Engineer: A tyrosine sits among the strand residues of this site, with arginines and aspartates in the nearby loops. The target is an SCP2 domain-containing protein from Pseudomonadota, and the binder is a nanobody.

Target sequence: MAVVDAMGDWGHRWVTTQATMAHLDVKLLMWNMRRKINPDPMPRRRSIIQIIYRDLSLQSRNWWLIAEPGRDVDLCLVDPGFDVDLYITTDLRTMTEVWMGYRPIAGAIDGGSLVLVGNRELEATFQTWLGASRYAAMEKCVA

Starting nanobody: DVQLQASGGGSVQAGGSLRLSCVASQNLDSFVNIGWYRQVPGSQRERVALIEDDYADLAGSVEGRFTISRDNAKNSIYLQMNNLKPEDSAVYYCRALGRGLYWGQGTQVTVSS

A model of the two together, with the target as the first chain:
């Protein structure tokens, strides 16, 4: 008999079952994205990134990533009180598809479903520091 | 291009009230959010109040004293500031987030004790 652990195992189960896009979950997405952030192209200082999912309720739409050199990326649901270096405005489906490698970042930006506003270095290196396409291609992408 | 015009600043005694206005050059629904920031010389700008769709969010330091509202027909937002304190003295800026980050010109608020 399999015992399903608390929320901590949810991300692993989603990967192993190859959950469909119909089961979009912002908490699962954000937890996985935070763990896969590649800090290499990011500024050598603290960067505050606010992600706004316009299609979600107020309680679930605002997320903050705090990236510092030499530290794990923190994820906050409450405004951490720092100046924001990059605003990312999108919807949950677009960000999920971009992160999982189903939709090109450039196409989402050109189409207006993904909008980056702020620090130019963070904007220009978004595809690299997000890290999504490599992870999605290896584990969750089903053609 | 987006233009934001803020007005309504001035001098008041502590305990007084002021109402700031910001008129946008385009429909407010085209923005992700719009609101007010303030800056004391030598400090970074700080968020005072923000409207996201139909939700108003106020900084803890002004909650209960300030109210933010909007009038879509006039492409305007307002900041009603009651029970003003000397620490509320700052230049207040209207800010909108959309396809870019847009700032209005500041309006000075001075609260004397």
């Amino acid at each position: 008999m399999a015992v399903v652990d608390a929320m901590g195992d949810w991300g692993h189960r989603w990967v192993t079952t190859q959950a469909t896009m119909a089961h979009l979950d912002v908490k699962l997405l954000m937890w996985n994205m935070r763990r896969k952030i590649n800090p290499d192209p990011m500024p050598r200082r603290r960067s505050i990134i606010q992600i706004i999912y316009r299609d979600l309720s107020l309680q679930s739409r605002n997320w903050w990533l705090i990236a510092e050199p030499g530290r794990d990326v923190d994820l906050c649901l409450v405004d951490p009180g720092f100046d924001v270096d990059l605003y990312i405005t999108t919807d949950l489906r677009t960000m999920t598809e971009v992160w999982m490698g189903y939709r090109p970042i450039a196409g989402a930006i050109d189409g207006g479903s993904l909008v980056l506003v702020g620090n130019r270095e963070l904007e220009a290196t978004f595809q690299t520091w997000l890290g999504a396409s490599r992870y999605a291609a290896m584990e969750k992408c089903v053609a | 291009d987006v233009q934001l015009q803020a007005s309504g600043g001035g001098s008041v005694q502590a305990g007084g009230s002021l109402r700031l206005s910001c008129v946008a050059s385009q429909n407010l629904d085209s923005f992700v959010n719009i609101g007010w920031y303030r800056q004391v010389p030598g400090s970074q700008r700080e968020r005072v109040a923000l409207i996201e769709d139909d939700y108003a969010d106020l900084a803890g330091s002004v909650e209960g004293r300030f109210t933010i509202s909007r009038d879509n027909a006039k492409n305007s937002i307002y900041l009603q500031m009651n029970n003003l304190k000397p620490e509320d003295s700052a230049v207040y800026y209207c800010r909108a987030l959309g396809r870019g980050l847009y700032w209005g010109q500041g309006t000075q608020v001075t609260v004397s004790s």

How do they meet?

Analyst: The structures and outcomes here are all computed, and none is confirmed by experiment. Numbering runs sequentially along each chain, without an antibody scheme.

That tyrosine is target Y87. In the nanobody's CDR3, R95 hydrogen-bonds to it and L97 rests against it. V32 in CDR1 lies against target I52, R54 and T89. In CDR2, E52 hydrogen-bonds to target N62, D53 forms salt bridges with target R54 and R61, and Y55 leans on target L58. Framework residue R47 pairs with target D79.

Engineer: What does E52Q, in the binder's CDR2, do?

Analyst: It comes out ahead in the prediction and becomes the parent sequence, the baseline for comparison. The glutamate's hydrogen bond to target N62 gives way to light glutamine contact with target I52, R61 and N62. Elsewhere, binder L101 settles against target Y87. A neutral amide may let the nanobody sit more favorably, though the local contacts alone don't explain the gain.

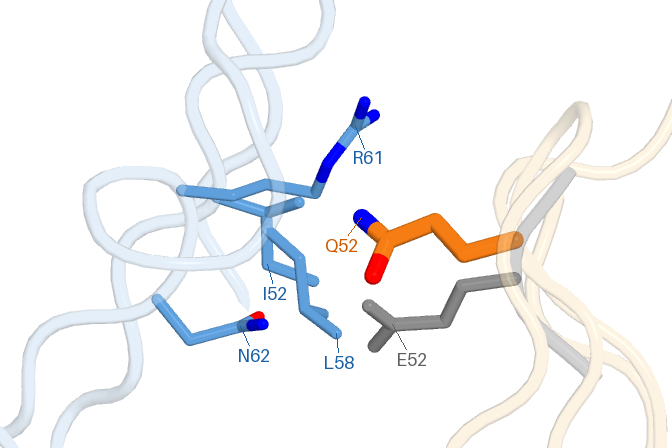
Binder E52Q with target I52, L58, R61 and N62, showing the old side chain in gray, the new one in orange and target residues in blue. Each close-up shows one of several predicted models, with close polar atoms joined by dashes; the description keeps to bonds found in a majority of the models.

Engineer: And D53G, at the neighboring CDR2 position?

Analyst: That is predicted to be strongly deleterious, so D53 stays. The aspartate pairs with target R54 and R61, whereas glycine keeps no consistent contact. The likely cost is leaving those positive charges without their carboxylate partner.

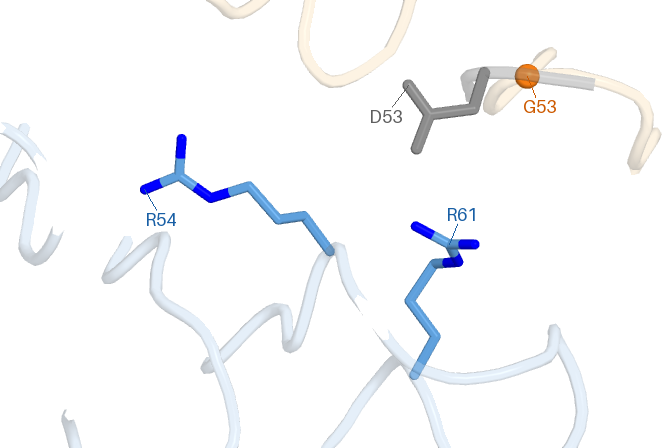
Binder D53G with target R54 and R61.

Engineer: How does L97I in CDR3 fare?

Analyst: It comes out far behind and is dropped. Leucine fits against target Y87 and V117, but with isoleucine the nanobody cannot be placed reliably. The side chains are equal in size and both hydrophobic, so shape probably matters: isoleucine branches closer to the backbone.

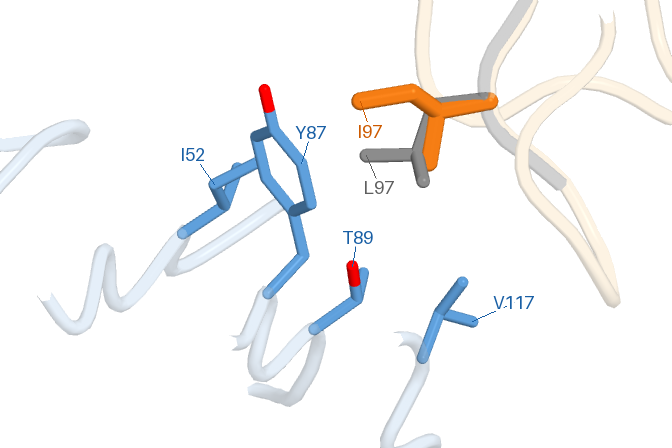
Binder L97I, overlaid on the parent's pose, with target I52, Y87, T89 and V117.

Engineer: What about R99I, in the same loop?

Analyst: The prediction puts it far behind the parent sequence, which keeps R99. The arginine only grazes target V117, yet the isoleucine variant has no dependable binding arrangement. So faint a contact doesn't explain so large a loss.

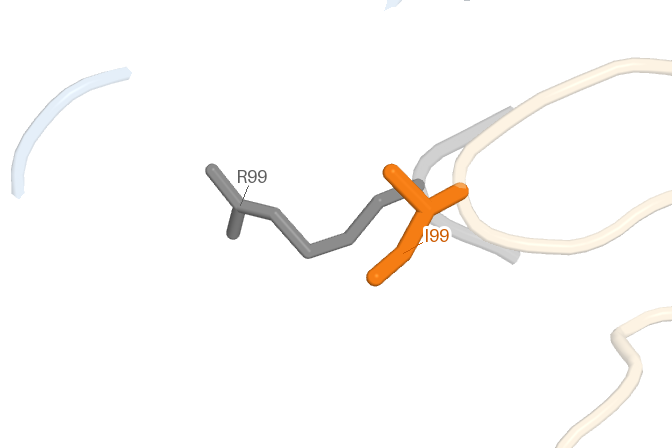
Binder R99I, with no target residue near enough to draw.

Engineer: And G100P, just beside it?

Analyst: It is predicted to be highly deleterious and is not kept. Glycine brushes target V117, while proline leaves the nanobody's placement uncertain. Proline restricts the backbone, so it may rule out a CDR3 shape that glycine allows.

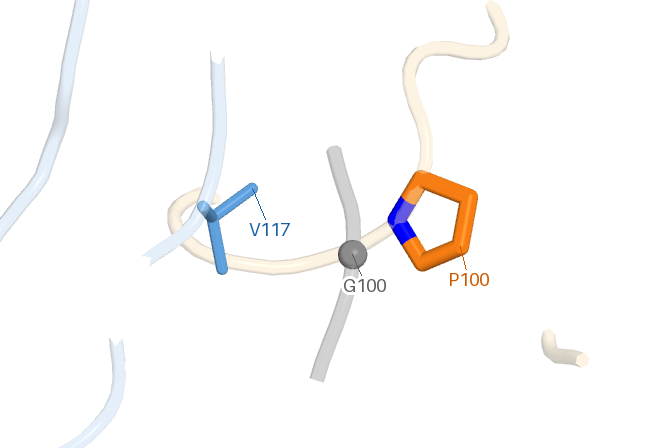
Binder G100P, overlaid on the parent's pose, with target V117.

Engineer: What happens with F31W in CDR1 and D53E in CDR2 together?

Analyst: The pair is predicted to be neutral, and the parent sequence stands. Binder F31 has a backbone hydrogen bond to target R54, which W31 only skims. E53 keeps the salt bridge to target R54 but simply rests against target R61. That arginine gains a salt bridge with binder D54 and a backbone hydrogen bond with binder Q52, while binder L101 loses its packing against target Y87. Gains and losses may cancel, though neither mutation's effect is isolated.

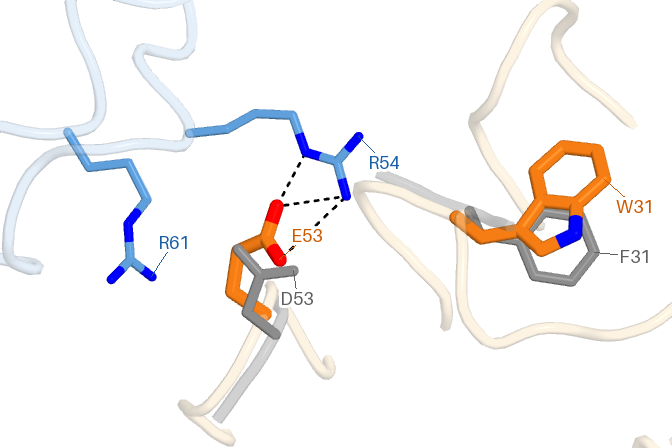
Binder F31W and D53E with target R54 and R61.

Engineer: What does the binder mutation D53A give?

Analyst: A variant that comes out far behind and is set aside. Where aspartate bridges to target R54 and R61, alanine yields no trustworthy model of the complex. Alanine lacks glycine's unusual flexibility, so the missing acid is the likelier explanation for both results.

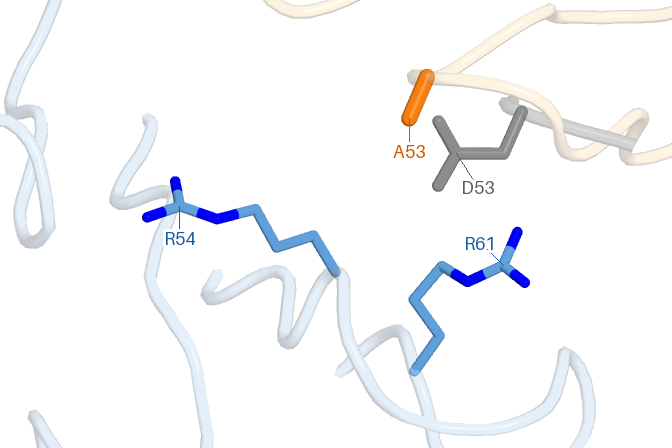
Binder D53A with target R54 and R61.

Engineer: How about F31I in CDR1?

Analyst: It is predicted to be deleterious, so F31 remains. The backbone hydrogen bond to target R54 fades to a glancing contact. Tryptophan also loses that bond, in a variant that is neutral overall, so the bond may not be the whole explanation. An aromatic ring might support the loop, or D53E might have compensated there.

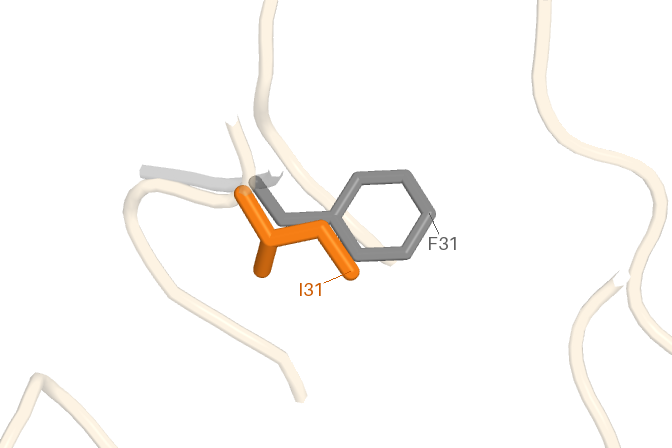
Binder F31I, with no target residue close enough to show.

Engineer: And D53R in the binder?

Analyst: This one falls far behind in the prediction and is discarded. The aspartate's pairing with target R54 and R61 is gone, and no reliable placement emerges. An arginine facing those arginines would plausibly turn attraction into repulsion.

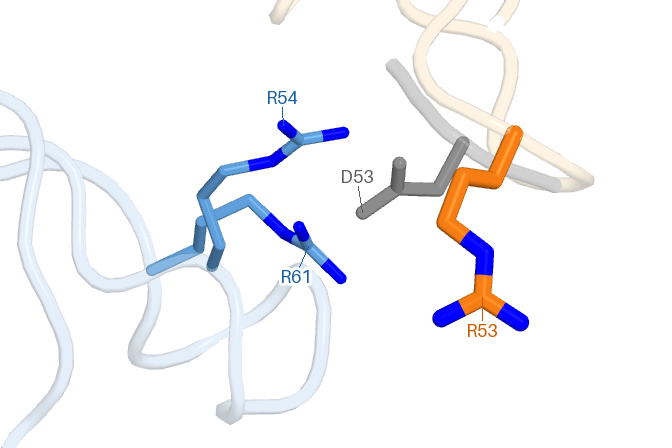
Binder D53R, overlaid on the parent's pose, with target R54 and R61.

Engineer: What does D29S do in CDR1?

Analyst: It is predicted to be beneficial and joins E52Q in the parent sequence. Aspartate and serine each make only marginal contact with target R54, so the contacts don't account for the improvement. A small, uncharged polar residue may suit the loop better.

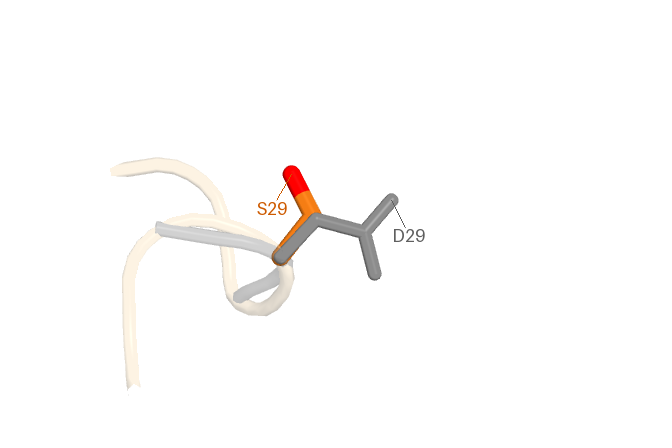
Binder D29S, with no target residue within drawing range.

Engineer: How about D53Y in CDR2 combined with R95F in CDR3?

Analyst: Together they come out far behind, and neither is carried forward. In the parent sequence, D53 pairs with target R54 and R61, and R95 hydrogen-bonds to target Y87. The variant has no credible docked position. Tyrosine lacks the negative charge and phenylalanine's ring cannot donate that hydrogen bond, so either or both could be responsible.

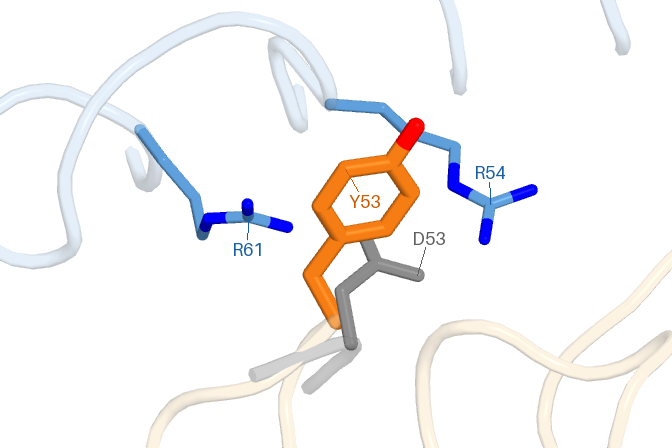
Binder D53Y, overlaid on the parent's pose, with target R54 and R61.

Engineer: And N33D in CDR1 with Y55D in CDR2?

Analyst: That variant comes out ahead in the prediction, and both mutations enter the parent sequence. Binder position 33 only brushes target I52, before and after. Y55 lies against target S57, L58 and R61, whereas D55 keeps the L58 contact and forms a salt bridge with R61. Binder D53 gives up its own bridge to that arginine, and binder Q52 gains a backbone hydrogen bond to it.

Target R54 and R61 now each have their own acidic partner, which may explain the gain. Because the mutations arrive together, neither can take the credit alone.

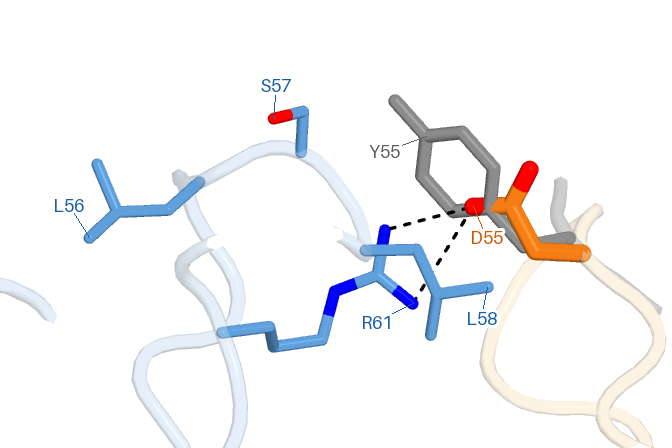
Binder Y55D with target L56, S57, L58 and R61.

Engineer: What about L28I in CDR1?

Analyst: The prediction is essentially unchanged, and L28 is retained. Neither side chain makes lasting contact with the target, which may be why the swap is tolerated.

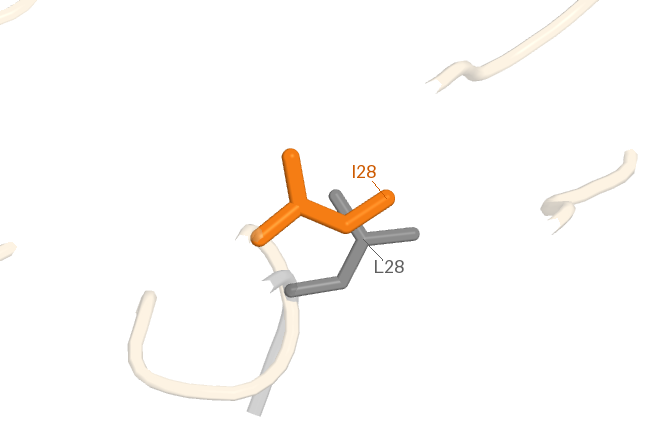
Binder L28I, with no target residue near enough to appear.

Engineer: How does L97E in CDR3 turn out?

Analyst: It is predicted to be severely deleterious, so the leucine stays. L97 nestles against target Y87 and V117, while the glutamate variant cannot be positioned with confidence. Burying a charge on that largely nonpolar surface is probably costly. Given the isoleucine result, the position seems to need leucine's shape as well as its hydrophobicity.

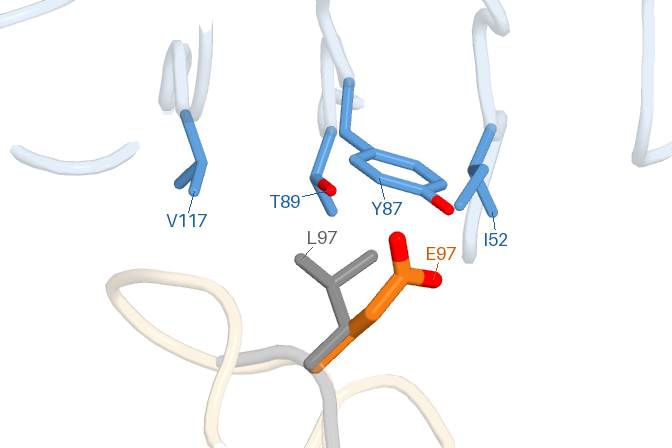
Binder L97E, overlaid on the parent's pose, with target I52, Y87, T89 and V117.

Engineer: And L101M, also in CDR3?

Analyst: It comes out behind and is not adopted. Leucine and methionine both sit against target Y87, so no lost contact explains the difference. The more flexible methionine may fit the ring less snugly.

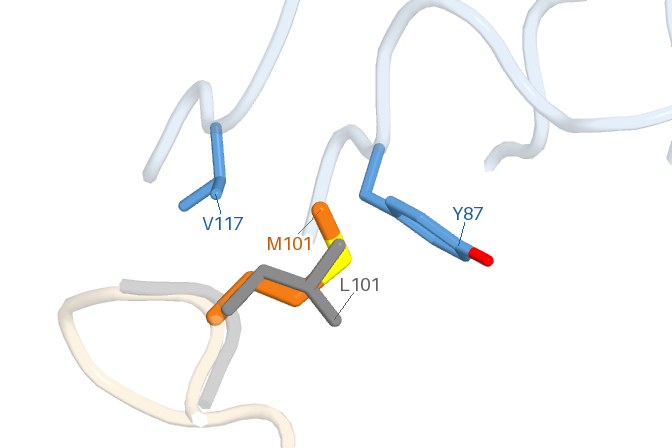
Binder L101M with target Y87 and V117.

Engineer: Which design is best overall?

Analyst: The nanobody carrying D29S, N33D, E52Q and Y55D. It comes out far ahead of the starting design in the prediction, and its interface is modelled with confidence.

Final sequence: DVQLQASGGGSVQAGGSLRLSCVASQNLSSFVDIGWYRQVPGSQRERVALIQDDDADLAGSVEGRFTISRDNAKNSIYLQMNNLKPEDSAVYYCRALGRGLYWGQGTQVTVSS

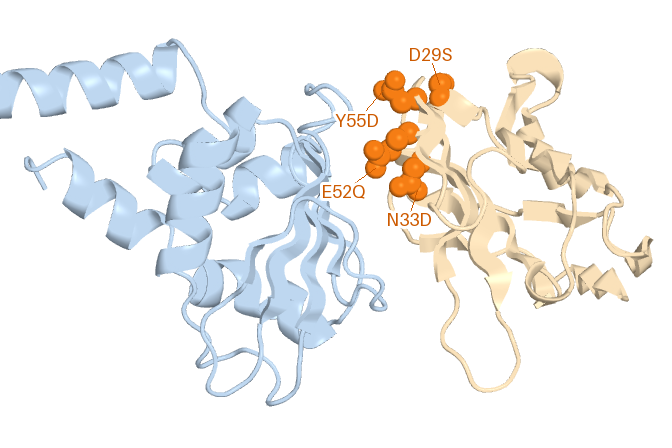
The whole final complex, with the target in pale blue, the binder in pale orange and side chains that differ from the start as orange spheres.

Engineer: So what does this target want from a binder?

Analyst: The predictions favor acids facing its loop arginines and closely fitting hydrophobic side chains on its strands. On the polar side, binder D53 pairs with target R54, binder D55 with target R61, and binder R47 with target D79. A neutral amide is preferred to an acid at binder position 52, where glutamine hydrogen-bonds to target R61 and N62 in the final design.

Around target Y87, the predictions favor leucines at binder positions 97 and 101, with R95 supplying a hydrogen bond. Binder V32 covers target I52, R54 and T89, and binder Q44 rests on target D83, though no variant tests V32, Q44 or R47. At the binder's margins, serine is favored at 29, as is keeping F31, R99 and G100.

The predictions disfavor removing the acid at binder position 53, where only glutamate is tolerated among the replacements tried, and that alongside F31W. They also disfavor isoleucine at 31, 97 or 99, glutamate at 97, proline at 100 and methionine at 101. In this CDR3, even a residue that hardly meets the target can be costly to change.